An arginine on a loop of the target, a bacteriocin immunity protein from Enterobacterales, stood out in this binding site: all three CDR loops of the starting nanobody touched it. Most of the remaining site lay on helices.

Target sequence: MKFSAKQLQAVSAREDEKYIDGIVREAEADPRFELKDPATLKTRLTEALQYARQIHLDDPNLLHSFLYMEACQPGLTASPAIRKALEETDDPNQRWRDMMNAAVNLAKRKS

Starting nanobody: QVQLQESGGGLVQAGGSLRLSCTTSGFTDNFYDMSWFRQAPGEEREFVGEINAFNGKTRYADSVKGRFTISRDNAKNTFYLQMNSLKTEDTAVYYCARLPFFRGPGNLEYYDPWGQGTQVTVSS

Backbone model:
């Protein structure tokens, strides 16, 4: 039996929904922060996941961190500055890793 | 290879103080929390406290709040657990562990690596 392109897309979309639901539950349970704007969270994570795949930000741990940061700071993954930085490179996985490390260093300077 | 090593455990009388160290090596990223756990014989590992690498914010289990303090020394790649007003119920093996910032702390499987542990014994 062969699957159509439409059947394969429907399976992939359902798997993505399960993945996003897992991230939502993980973020809701995290005592380190209170979710801002939870009503839009699933929509924002869905859009962030689509964008990450489009630009090949696809290392499983880095992809997870990209979505988790959107949960922590609504709109982060839609930021024109963030997207420009990730699109200017041949290696968006490494660029995102570098950006996270830079953000932590800035936060340490304020503490 | 990312590693954690605890030190500073020992025998102390109730009411005393002790400082544990957690030395880090091999870290290539700086987006993580550092946590302390403890485990008494026959018990499960118990959360003691954490320090967020992003903003330096700490939180503590209710059983140690006001008595224990977590701090860091970036020049020495070391995190500390200062334990004051120790009680016999604080007797345990103490572990440090790293949590990636992008993982929730609700599942112990997300902590990687763990240290080997250091014994703290509080006598009456």
């Amino acid at each position: 039996m062969k699957f159509s392109a439409k059947q394969l897309q429907a399976v992939s979309a359902r798997e993505d929904e399960k993945y996003i639901d897992g991230i939502v539950r993980e973020a809701e349970a995290d005592p380190r922060f209170e979710l801002k704007d939870p009503a839009t969270l699933k929509t924002r994570l869905t859009e962030a996941l689509q964008y990450a795949r489009q630009i090949h930000l696809d290392d499983p741990n880095l992809l997870h961190s990209f979505l988790y940061m959107e949960a922590c700071q609504p709109g982060l993954t839609a930021s024109p500055a963030i997207r420009k930085a990730l699109e200017e490179t041949d290696d968006p996985n490494q660029r995102w890793r570098d950006m996270m490390n830079a953000a932590v260093n800035l936060a340490k300077r304020k503490s | 290879q990312v590693q954690l090593q605890e030190s500073g455990g020992g025998l102390v009388q109730a009411g005393g103080s002790l400082r544990l160290s957690c030395t880090t090596s091999g870290f290539t990223d700086n987006f993580y929390d550092m946590s302390w756990f403890r485990q008494a014989p026959g018990e499960e590992r118990e959360f003691v406290g954490e320090i967020n690498a992003f903003n330096g914010k700490t939180r503590y289990a209710d059983s140690v709040k006001g008595r224990f303090t977590i701090s860091r020394d970036n020049a020495k790649n070391t995190f500390y657990l200062q334990m004051n007003s120790l009680k016999t119920e604080d007797t345990a093996v103490y572990y440090c562990a790293r949590l990636p910032f992008f993982r929730g702390p609700g599942n112990l499987e997300y902590y990687d690596p763990w240290g080997q542990g250091t014994q703290v014994t509080v006598s009456s």

That arginine was R32, counting sequentially along each chain rather than by an antibody numbering scheme. All structures and binding outcomes here were computed, not measured. In each trial, a script made one or two swaps in the best design so far, the incumbent.

## Trial 1: D33→V + F102→K

The nanobody's D33, in CDR1, formed a salt bridge with target R32, while F102, in CDR3, rested against target N61, S65 and Y68. With valine and lysine in their places, predicted affinity fell sharply, and no reliable pose emerged. Losing either the charge pair or the aromatic ring could have been responsible.

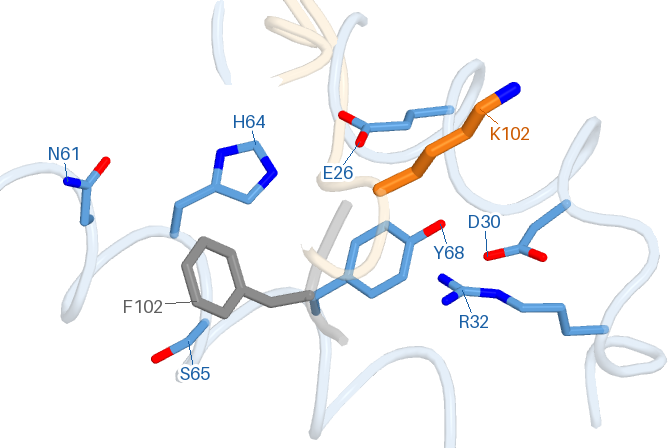
F102→K, with the variant laid onto the earlier pose, showing the old side chain in gray, the new one in orange and target residues, including N61, S65 and Y68, in blue. These views use one predicted model apiece and draw its polar contacts as dashes; some don't hold up in repeat predictions, and the text doesn't count them.

## Trial 2: F102→Y

This swap added a hydroxyl to the ring that lay against target N61, S65 and Y68. Predicted affinity rose, and the variant became the incumbent. The tyrosine kept only the contact with Y68, so the contacts did not explain the gain, though a ring with a polar tip may suit this partly polar patch.

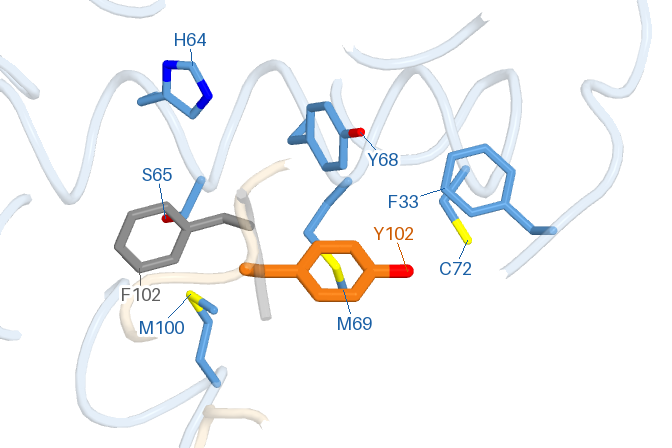
F102→Y among target residues including S65, Y68, M69 and M100.

## Trial 3: F31→H

Histidine replaced the CDR1 phenylalanine that nestled against target R97, M100 and N101. The result was a much poorer predicted binder. H31 reached only M100, suggesting that a smaller, more polar ring could not cover this stretch of helix.

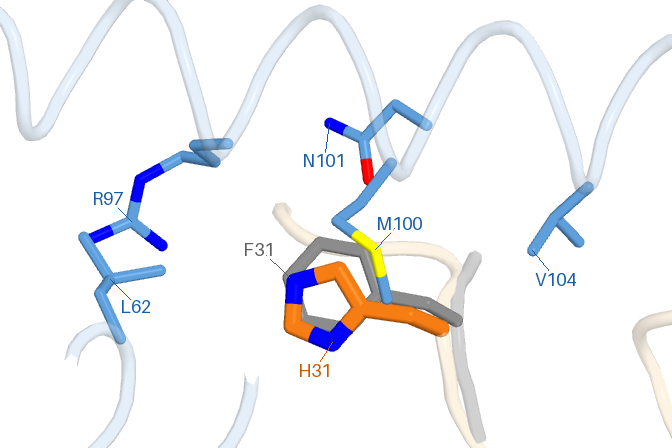
F31→H beside target R97, M100 and N101.

## Trial 4: Y102→D

The newly adopted tyrosine, which leaned on target Y68, was exchanged for aspartate. Predicted affinity decreased steeply, and the nanobody could not be placed with confidence. A short, charged side chain probably made a poor substitute for ring-against-ring packing.

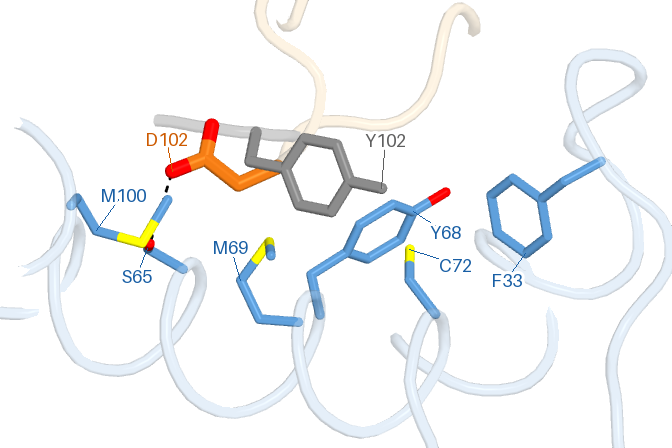
Y102→D near target S65, Y68 and M69.

## Trial 5: P105→I

P105 in CDR3 sat against D30 and P31 of the target's loop. With isoleucine there, predicted affinity was lower. The new side chain touched P31 and R32 but no longer D30. Proline restricts the backbone, so it may also have helped hold CDR3 in shape.

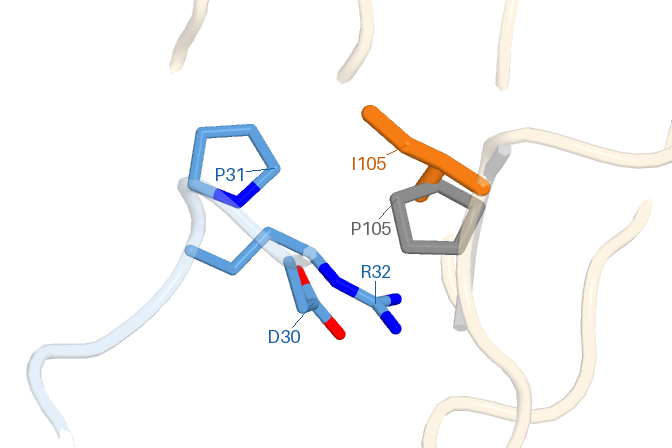
P105→I at target D30, P31 and R32.

## Trial 6: G56→N

G56 in CDR2 had no consistent contact with the target. Swapping it for asparagine gave a better predicted binder, so N56 joined Y102 in the incumbent. The asparagine had no consistent partner in this model either, although the nanobody's D29 gained packing against target N101. Any benefit may have been indirect, and the contacts left its cause unclear.

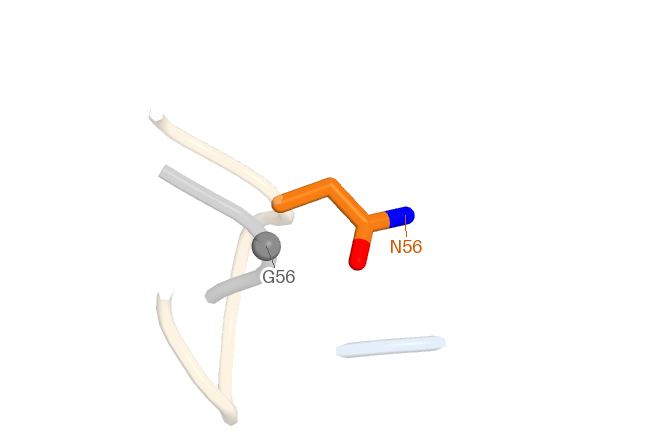
G56→N, with no target residue near enough to be drawn.

## Trial 7: D29→W

Tryptophan took the place of D29, the CDR1 residue that made a salt bridge with target R97, hydrogen-bonded to N101 and lay against both. Predicted affinity fell a long way. W29 merely grazed target K108, and its neighbor N30 lost its hydrogen bonds and packing with N101. Trading a small acid for a bulky ring seemed to dislodge this part of CDR1.

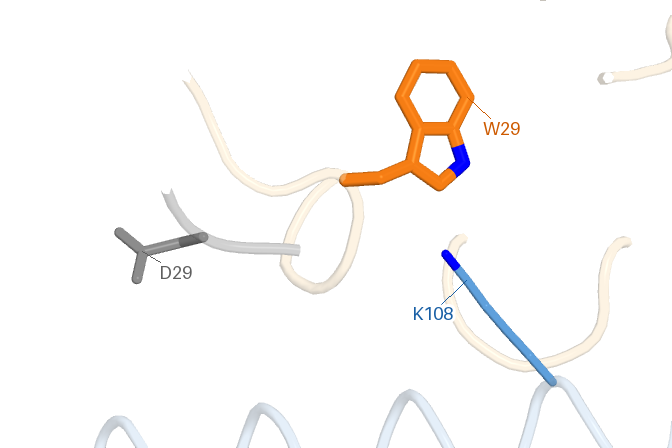
D29→W near target K108, with the old binder laid onto the new pose.

## Trial 8: N30→S + P105→K

The nanobody's N30 hydrogen-bonded to target N101 and N105 and touched V104, while P105 met target P31. Serine and lysine together made a far poorer predicted binder, with no dependable pose. Serine may have been too short for those bonds, and lysine may have been unwelcome near target R32, but the two effects could not be separated.

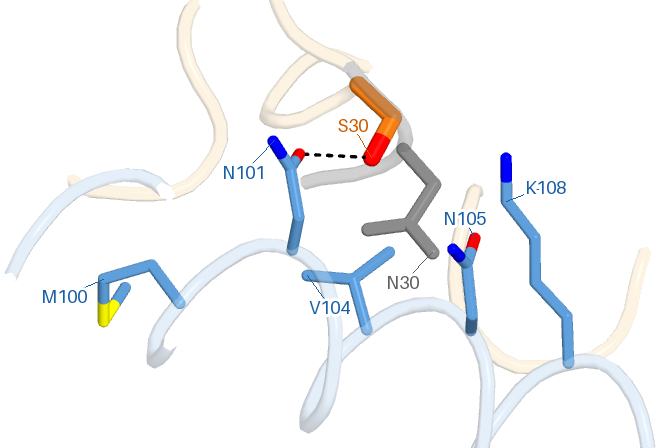
N30→S beside target N101, V104 and N105.

## Trial 9: R59→Y

R59 in CDR2, which lay against target P31, became tyrosine. Predicted affinity decreased. The ring only brushed P31, while the nanobody's E50 went from packing against target R32 to forming a salt bridge with it. That new charge pair was apparently not enough, perhaps because flexible arginine fitted against P31 better than a rigid ring.

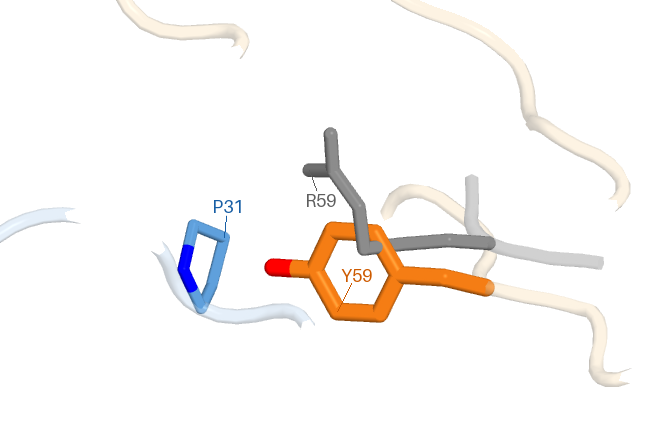
R59→Y next to target P31.

## Trial 10: F31→K

This time lysine replaced the phenylalanine that covered target R97, M100 and N101. Predicted affinity was much lower, and the binding pose was uncertain. A positive charge near R97 may have hurt, but the simplest reading of both the histidine and lysine results was that this position needed a large nonpolar ring.

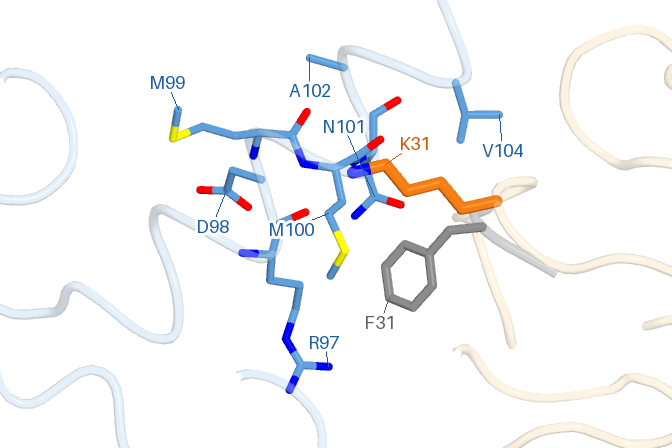
F31→K near target R97, M100 and N101, with the variant laid onto the earlier pose.

## Trial 11: R103→G

R103 in CDR3 formed a salt bridge with target E26, both touched and hydrogen-bonded to H64, and bonded through its backbone to R32. When glycine replaced it, predicted affinity fell heavily. Only the backbone bond survived. Nearby, the nanobody's F101 lost its own backbone bond to R32, and Y102 moved from target Y68 to N61. A new hydrogen bond from the nanobody's Y110 to E26 apparently could not make up for the arginine.

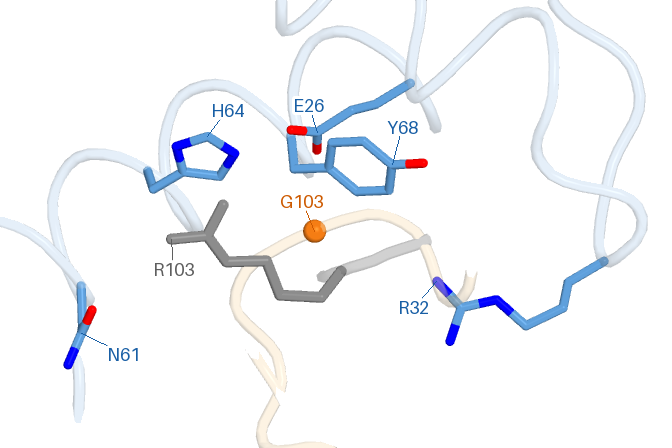
R103→G among target residues including E26, R32 and H64.

## Trial 12: N52→Q + F54→M

Both swaps fell in CDR2, where N52 had no steady partner and F54 covered target A103, V104 and A107. Predicted affinity increased, and both were carried into the incumbent. The longer Q52 reached target R32, M54 kept A103 and V104, and the nanobody's F101 gained a contact with V104. Extra reach at position 52 or a more pliable hydrophobic group at 54 could have helped, but neither was tested alone.

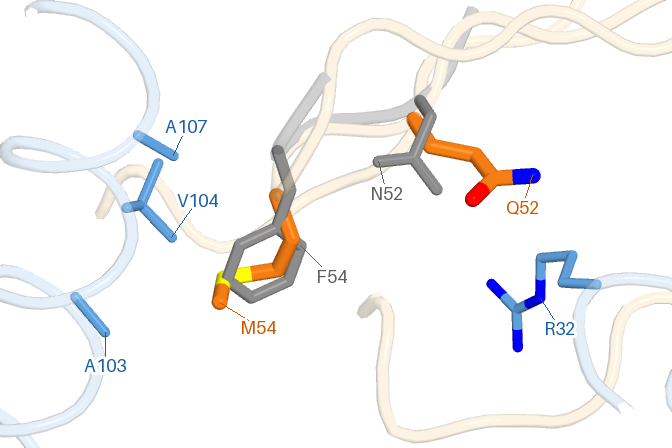
N52→Q + F54→M with target R32, A103, V104 and A107.

## Trial 13: N30→H + D33→E

These CDR1 swaps altered N30, with its hydrogen bonds to target N101 and N105, and D33, with its salt bridge to R32. The variant was a much poorer predicted binder and had no trustworthy pose. Histidine is bulkier than asparagine, and glutamate holds its charge farther out than aspartate, so either might have upset closely spaced polar contacts.

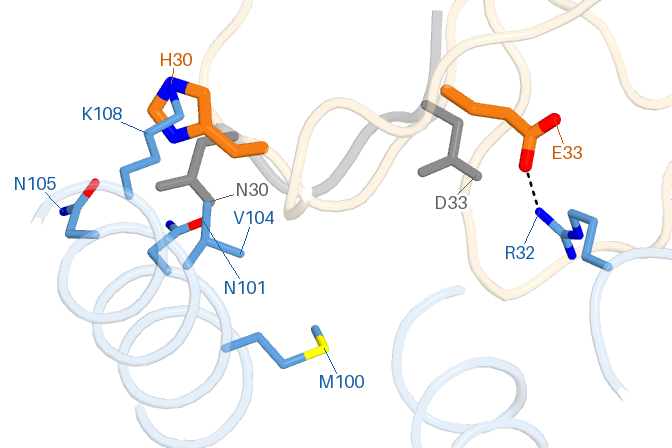
N30→H + D33→E with target residues including R32, N101 and N105.

## Trial 14: M54→L + Y102→F

In the incumbent, M54 touched target A103 and V104, and Y102 now lay against S65, Y68 and M100. With leucine and phenylalanine at these positions, predicted affinity fell. L54 kept the same partners, but F102 shifted to target M69, M100 and V104. The neighboring F101 gained contacts with target N61 and L62 but lost its backbone bond to R32. The result agreed with the preference for tyrosine in trial 2, although leucine may have contributed too.

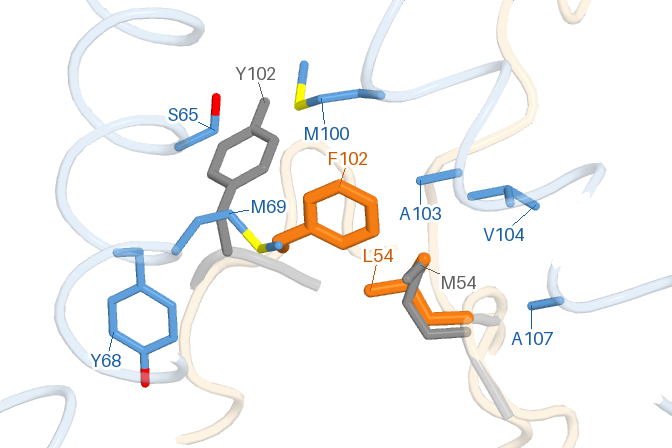
M54→L + Y102→F with target residues including Y68, M69, M100, A103 and V104.

## Trial 15: R103→F

Phenylalanine replaced the CDR3 arginine that engaged target E26, H64 and R32. A large decrease in predicted affinity followed. The ring settled against N61 and H64, and the backbone bond to R32 held, but the salt bridge to E26 and the hydrogen bond to H64 were gone. Together with the glycine result, this suggested that arginine's charged, hydrogen-bonding tip mattered more than bulk alone.

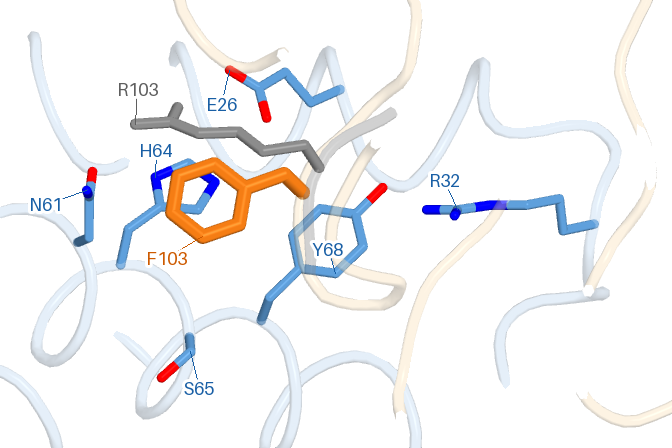
R103→F near target E26, R32, N61 and H64.

## Trial 16: D29→S

The nanobody's D29, still paired with target R97 and N101, was changed to serine. Predicted affinity came out far lower. Like tryptophan, serine made only glancing contact with target K108, and the nanobody's N30 again let go of N101, this time bonding to K108. Since a small and a large replacement fared alike, the missing carboxylate was a likelier cause than crowding.

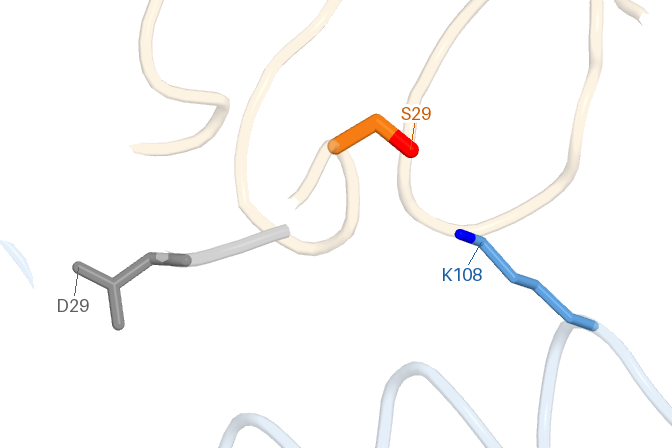
D29→S near target K108, with the old binder laid onto the new pose.

## What the target wanted

The best design came from trial 12 and carried N52→Q + F54→M + G56→N + F102→Y. It was a far better predicted binder than the starting nanobody, with a confidently modelled interface. In that model, its N56 hydrogen-bonded to target S111, a contact not seen when the swap was first made.

Final nanobody: QVQLQESGGGLVQAGGSLRLSCTTSGFTDNFYDMSWFRQAPGEEREFVGEIQAMNNKTRYADSVKGRFTISRDNAKNTFYLQMNSLKTEDTAVYYCARLPFYRGPGNLEYYDPWGQGTQVTVSS

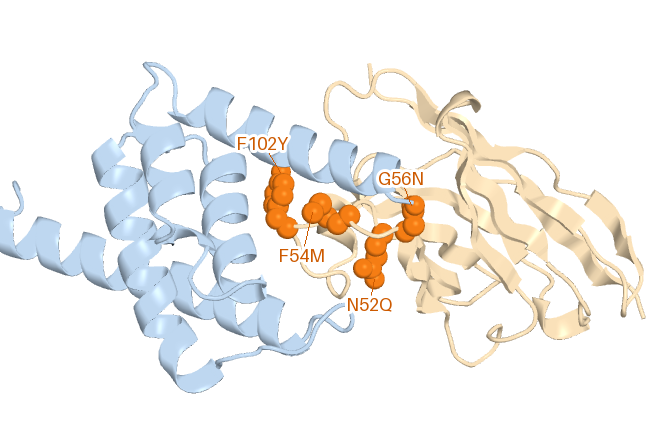
The whole final complex, with the target in pale blue, the nanobody in pale orange and the side chains that differ from the start as orange spheres.

Along the target helix bearing R97 and N101, the predictions favored aspartate at nanobody position 29 and phenylalanine at 31. Between them, N30 supplied hydrogen bonds to N101 and N105, while D33 paired with target R32. Both looked worth keeping, though they were changed only in double swaps.

In CDR3, the predictions favored arginine at 103 for target E26 and H64, an aromatic ring at 102 against Y68, preferably tyrosine, and proline at 105 beside P31. CDR2 offered the most room for change. It accepted asparagine at 56 and, as a pair, glutamine at 52 next to R32 and methionine at 54 on the hydrophobic A103 and V104, though arginine was preferred to tyrosine at 59.

The clearest things to avoid, judging by predicted affinity, were removing the charged side chains at 29 and 103 and replacing the rings at 31 and 102 with charged or smaller polar groups.